Client: The target is a DUF2267 domain-containing protein from Stenotrophomonas: MTNDLESQADLQAVLGQVLEAACLENDVCERAMLALAFCDLLSPRLDHDQRSAVKAAREFWTFQRSEARDSWLKAYSSKLDSQGRLDTVDRIVWSALTAPDGLSSYMGEFLVGLAFEAGLSRSAVLQALSSSVPGFGDAWKHRTHGTF

The starting minibinder is: MSEEEKELDKLLSPYAQEVIRKLIEELNKKFEESGSKNASKSDKEDFLEIVRRHMFRLAAKGEKKGKSDEEIEEILKKEYEKALKSWREMFFV

This is the structural model for those sequences.
Amino acid sequence: MTNDLESQADLQAVLGQVLEAACLENDVCERAMLALAFCDLLSPRLDHDQRSAVKAAREFWTFQRSEARDSWLKAYSSKLDSQGRLDTVDRIVWSALTAPDGLSSYMGEFLVGLAFEAGLSRSAVLQALSSSVPGFGDAWKHRTHGTF
Amino acid sequence: MSEEEKELDKLLSPYAQEVIRKLIEELNKKFEESGSKNASKSDKEDFLEIVRRHMFRLAAKGEKKGKSDEEIEEILKKEYEKALKSWREMFFV
Repeated sequence: MTNDLESQADLQAVLGQVLEAACLENDVCERAMLALAFCDLLSPRLDHDQRSAVKAAREFWTFQRSEARDSWLKAYSSKLDSQGRLDTVDRIVWSALTAPDGLSSYMGEFLVGLAFEAGLSRSAVLQALSSSVPGFGDAWKHRTHGTF
Repeated sequence: MSEEEKELDKLLSPYAQEVIRKLIEELNKKFEESGSKNASKSDKEDFLEIVRRHMFRLAAKGEKKGKSDEEIEEILKKEYEKALKSWREMFFV
């Protein structure tokens, strides 16, 4: 359609419902996997430090290796202090580094907003949501007009 | 936005609209007071818009179910606390 804000809001609404249901039943929120999927889509645009931080995040979530991830958390905190803000791509990398504990629908929906702000297409975001958030694909098909 | 969606926005009671406005204003004050240096102005605006959408949908649902103004306000205050908790967890690391 011609209105990106309406499309983004629809994706955010369905994601929020799925995340609330998942957190209530399984106490599991998959923010980090979604953030890593967005980082993969942004891969051609990542600089060396961003690539290293994404690798550290993936090693943490896959192998429970925390040393590099904790070091990058400190580095990003220092970057924020010195620059006063993080650009959008850095915000997404930061989301992949942080723990998923206590992820609410708000955190997931905010991350989707960052993905669109970073310039990812609607189809790329939809694919990442479907592959990274259990139950999203089914919820989208049954709750939206996007599958007609 | 469809014309139907615009008309639904206008159908919320003035009371519910004012409660949402006040709660969003209070969240903004809390974000400013907390010294949320991890969040840009744009981060705050984006987050508050997500909360506003949640509150609007909850209020509209309550009105369709015939809930009283007091019941709707209680639901919105619970959502306010949930939003504040999520903000702190996201930006106070």

Consultant: Every structure and effect on binding here comes from computation rather than experiment.

Client: Will M1->K, F47->I and S86->K let the binder engage the target more strongly?

Consultant: No, less strongly, by prediction. In the binder's third helix, F47 rests against the target's Y106, whereas I47 meets target F110 instead. In the fourth helix, K86 still touches Y106 but loses the serine's hydrogen bond to target S104. Either loss could matter, while position 1 makes no lasting contact. The starting design remains the parent.

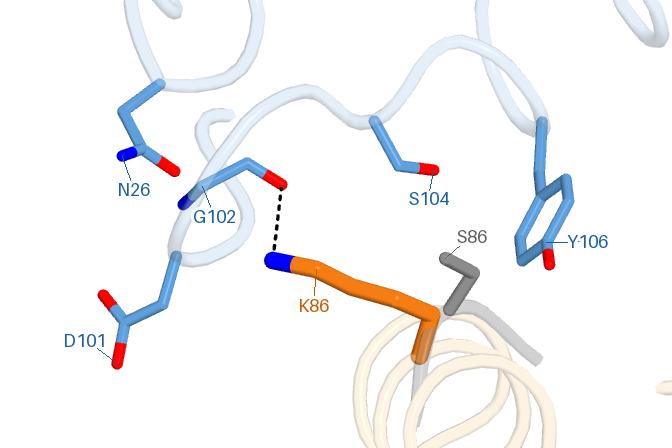
S86->K near target S104 and Y106, with the old side chain gray, the new one orange and target residues blue. Throughout, dashed lines are the polar contacts of just the one model drawn; the description keeps to bonds found in a majority of the models.

Client: How would E79->M change the binder's engagement with the target?

Consultant: It weakens predicted engagement. E79, in the fourth helix, hydrogen-bonds to target Y106. Methionine lies against that tyrosine and keeps only a backbone hydrogen bond, and the binder shifts. New contacts elsewhere apparently don't compensate for losing the polar side chain.

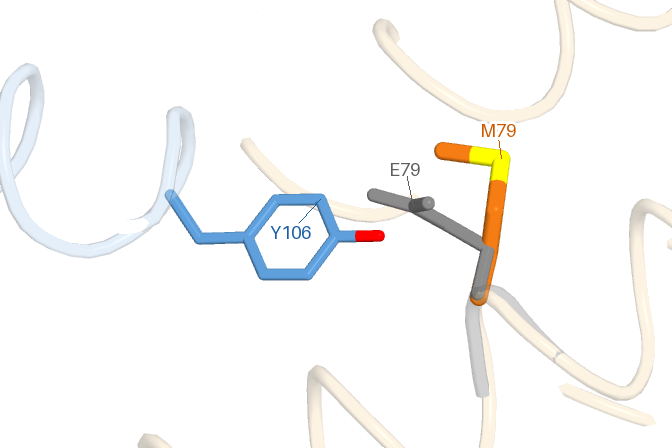
E79->M beside target Y106, with the old binder overlaid on the new pose.

Client: Suppose someone swapped in M1->Y. Would that be an upgrade for binding?

Consultant: No, more of a wash in the model. M1 has no stable contact, and tyrosine only grazes target A9, probably too peripheral to matter. The parent stays.

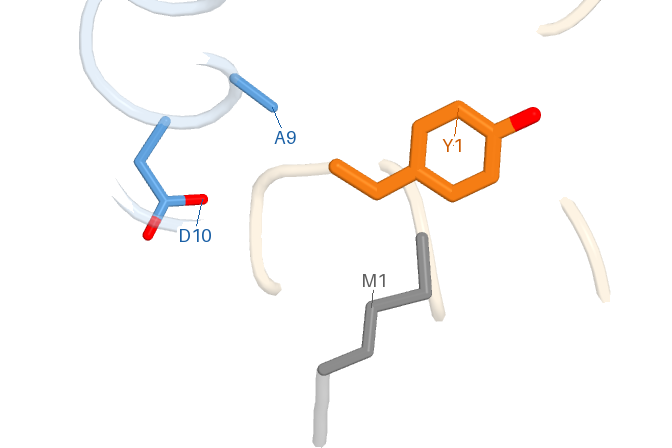
M1->Y near target A9 and D10, with the old binder overlaid on the new pose.

Client: Evaluate the effect of V51->F on the binder's affinity.

Consultant: Predicted affinity increases. Both residues contact target Y106 from the third helix, but the larger aromatic ring plausibly encloses it better. Binder H54 also gains a hydrogen bond to Y106, and binder F92 now meets target W94. This variant becomes the parent.

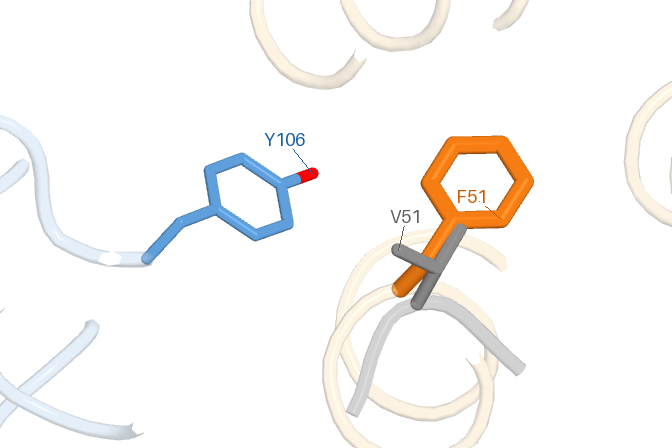
V51->F beside target Y106.

Client: Will D43->A, I50->A and R57->M give stronger engagement?

Consultant: No, it is predicted to be far weaker, with no reliable pose. All three lie in the third helix. In the parent, D43 forms a salt bridge with target R91, I50 covers target Y106, E109 and F110, and R57 touches target Q17. The alanines presumably sacrifice charge pairing and packing, but their effects can't be separated.

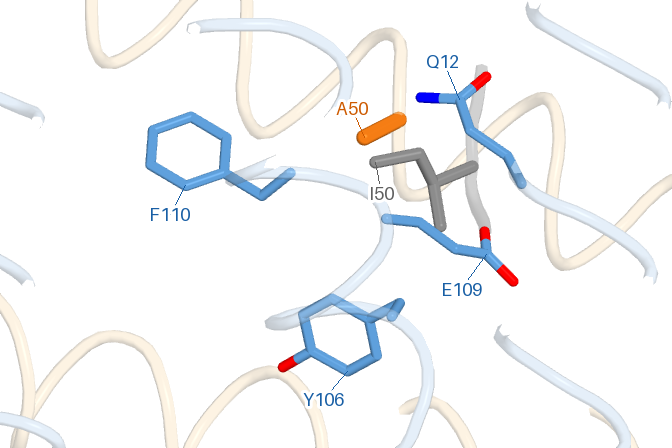
I50->A among target Q12, Y106, E109 and F110.

Client: How would K37->L, F51->L and S86->A change engagement?

Consultant: They weaken it greatly in the model. L51 still reaches target Y106 but lacks the ring, and A86 trades the hydrogen bond to target S104 for contact with M107. Loop position 37 only skims the target either way. The binder shifts, and its H54 loses the hydrogen bond gained alongside F51, suggesting a poorer fit around Y106.

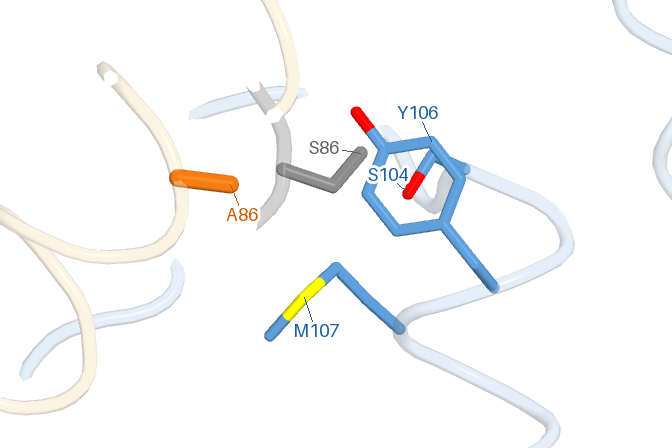
S86->A near target S104, Y106 and M107.

Client: Suppose someone swapped in E4->Y, N38->E and F51->R. An upgrade?

Consultant: No, a large predicted downgrade, without a dependable pose. Binder E4 has no lasting contact, but the loop residue N38 lies against target L80, and F51 against Y106. Putting charges against those two largely nonpolar side chains may be the cost.

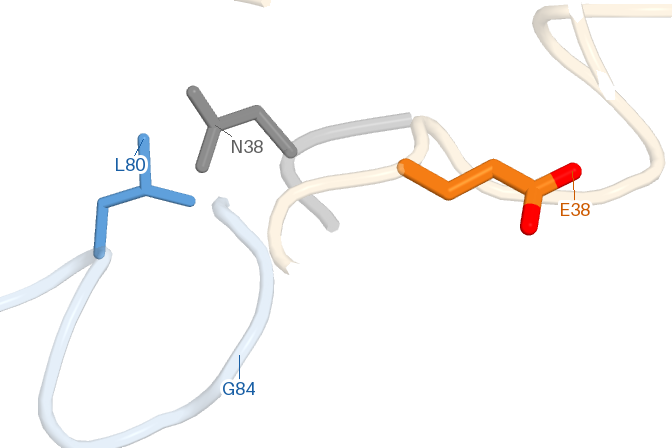
N38->E near target L80 and G84, with the variant overlaid on the parent's pose.

Client: Evaluate the effect of H54->R on affinity.

Consultant: Computed affinity decreases. H54, in the third helix, hydrogen-bonds to target Y106 and E109. Arginine forms salt bridges with target E20 and E109 and a hydrogen bond to S105, but loses the one to Y106. I infer that histidine's compact fit is worth more than the added charge pairing.

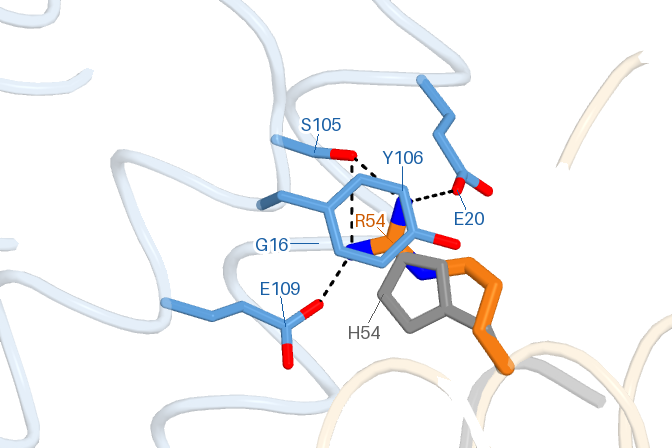
H54->R among target E20, S105, Y106 and E109.

Client: Will K37->M, D43->N and I50->R make the binder engage more strongly?

Consultant: No, far less strongly by prediction, and its placement becomes uncertain. Binder K37 is marginal, but N43 lacks the charge that pairs with target R91. R50 puts a long, charged side chain where isoleucine fits against target Y106 and F110, which may disrupt that packing despite the nearby E109.

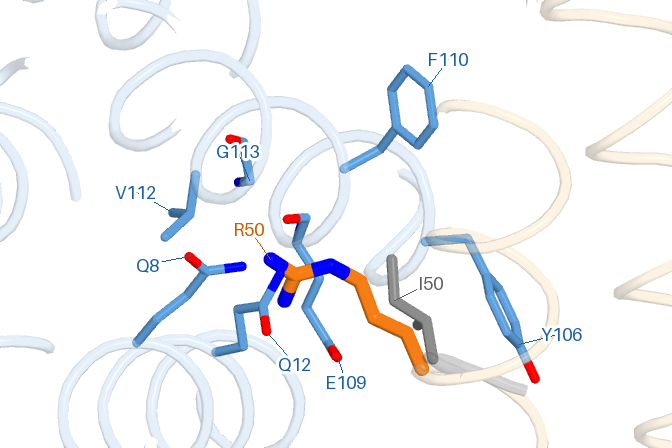
I50->R near target Y106, E109 and F110, with the variant overlaid on the parent's pose.

Client: How would E4->R, H54->R and E79->M change engagement?

Consultant: They sharply weaken modelled engagement. Position 4 stays out of contact. R54 pairs with target E109, and M79 removes a negative charge near target E20, but both lose their hydrogen bonds to Y106. The binder shifts, and its F47 and I50 leave that tyrosine too. This fits the earlier setbacks with H54->R and E79->M separately.

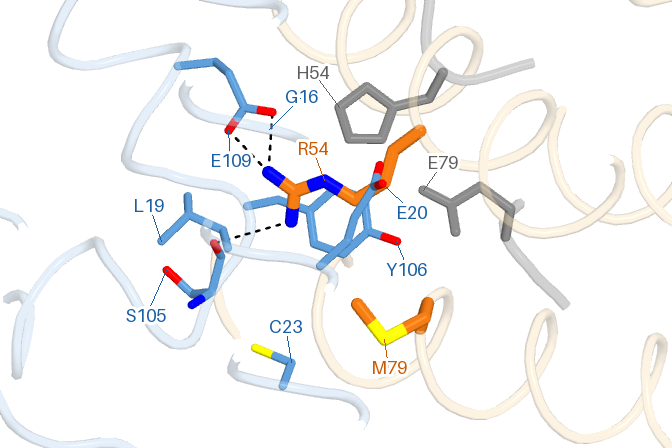
H54->R and E79->M around target E20, Y106 and E109.

Client: Suppose someone swapped in H54->V, A83->M and M90->L. Would binding benefit?

Consultant: No, the prediction is a steep downgrade with no trustworthy pose. Valine can't make H54's hydrogen bonds. In the fourth helix, methionine may crowd target Y106 where A83 fits, and branched leucine may not follow M90's path along target M107 and F110. None is isolated as the cause.

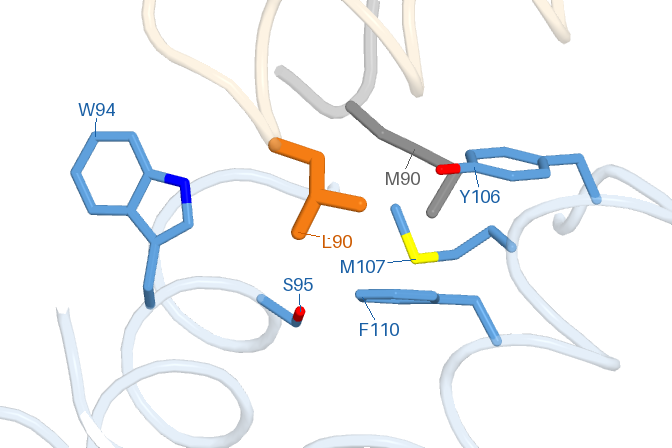
M90->L near target W94, M107 and F110.

Client: Evaluate the effect of F47->Q on affinity.

Consultant: Predicted affinity decreases greatly. Glutamine hydrogen-bonds to target Y106, but the phenylalanine's packing is gone and the binder adopts a different pose. This single substitution suggests that position 47 needs a nonpolar surface more than a hydrogen bond.

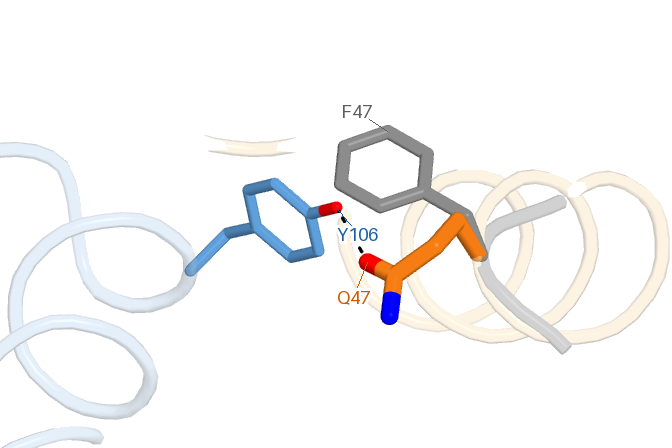
F47->Q beside target Y106, with the old binder overlaid on the new pose.

Client: Will K37->R, F47->W and F91->W strengthen engagement?

Consultant: No, the model gives much weaker engagement and no clear pose. The binder's K37 just brushes target G84, while its F47 and F91 rest on target Y106 and F110, respectively. Tryptophan keeps the aromatic character but may be too bulky at one or both sites.

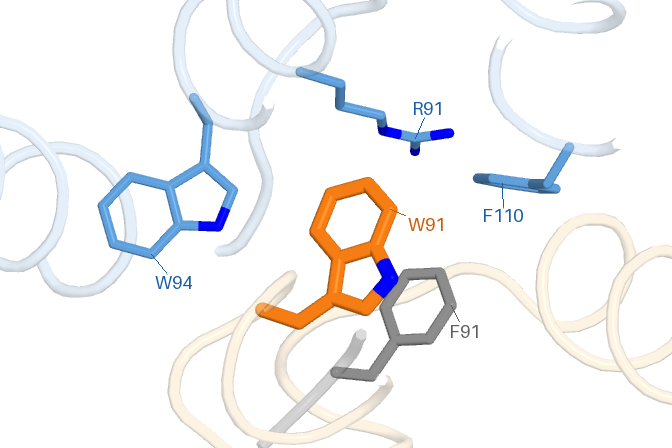
F91->W near target R91, W94 and F110.

Client: How would S2->V, E4->D and A83->E change engagement?

Consultant: They are expected to weaken it severely, leaving the pose unresolved. Binder positions 2 and 4 have no stable contacts in the parent, so suspicion falls on A83->E, which puts a larger, charged group where alanine sits against target Y106.

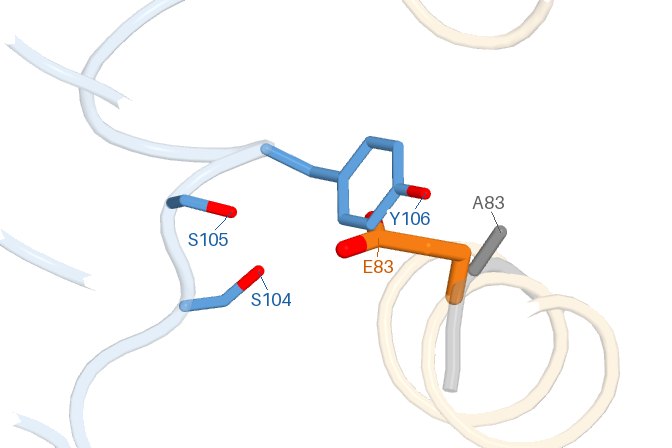
A83->E near target S104, S105 and Y106, with the variant overlaid on the parent's pose.

Client: Suppose someone swapped in D43->M, F47->R and E79->Q. Is that an upgrade?

Consultant: No, a major computed downgrade, with no credible pose. M43 can't form the salt bridge to target R91, and R47 replaces a ring against Y106 with a charge. Q79 could still hydrogen-bond and might ease repulsion from target E20, but any benefit is hidden here.

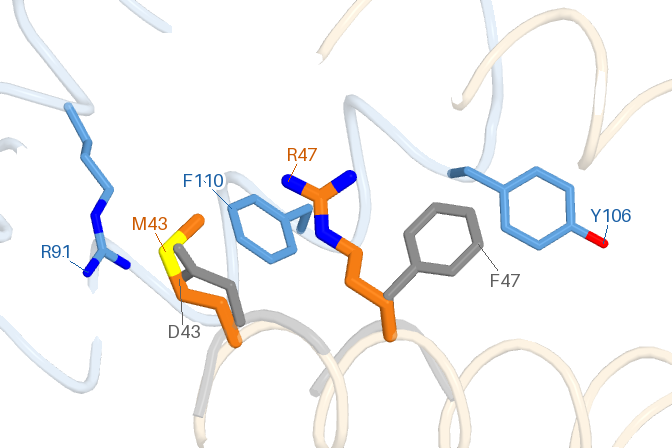
D43->M and F47->R near target R91, Y106 and F110, with the variant overlaid on the parent's pose.

Client: Evaluate the effect of K37->E, S42->A and D46->N on affinity.

Consultant: Predicted affinity increases. In the third helix, D46 touches target F110 but sits near the similarly charged E117. Neutral asparagine only grazes both, plausibly relieving repulsion. Binder position 37 still just brushes target G84, and 42 has no stable contact, though neither can be ruled out as a contributor. This variant becomes the parent.

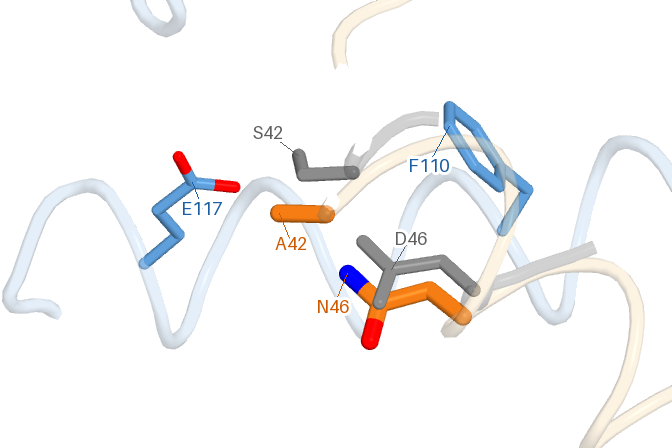
D46->N and S42->A, shown with target F110 and E117.

Client: Which design is best overall?

Consultant: That one, carrying V51->F, K37->E, S42->A and D46->N. It is predicted to bind far better than the start, with a confidently modelled interface: MSEEEKELDKLLSPYAQEVIRKLIEELNKKFEESGSENASKADKENFLEIFRRHMFRLAAKGEKKGKSDEEIEEILKKEYEKALKSWREMFFV

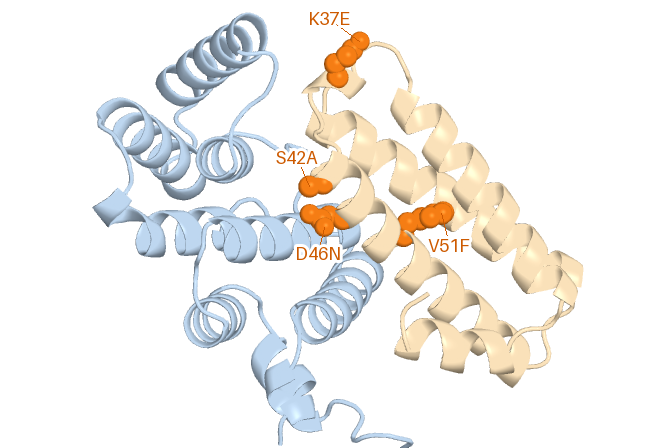
The final complex, with the target pale blue, the binder pale orange and side chains changed from the start as orange spheres.

Client: What does this target want from a binder?

Consultant: The predictions favor a close fit around target Y106 and F110. On the binder, that means phenylalanines at 47 and 51, hydrophobic I50, M90 and F91, and a small A83. H54 and E79 hydrogen-bond to Y106, and S86 to target S104. At the rim, binder R53, R57 and K85 pair with target E109, E20 and D101, respectively, and a neutral residue seems preferable at 46. D43's role is less certain, since its salt bridge to target R91 is absent from the final model.

The predictions argue against glutamine at 47, arginine at 54 and methionine at 79. Combined substitutions also suggest avoiding charges at 47, 50, 51 and 83, and extra bulk at 47, 83 and 91.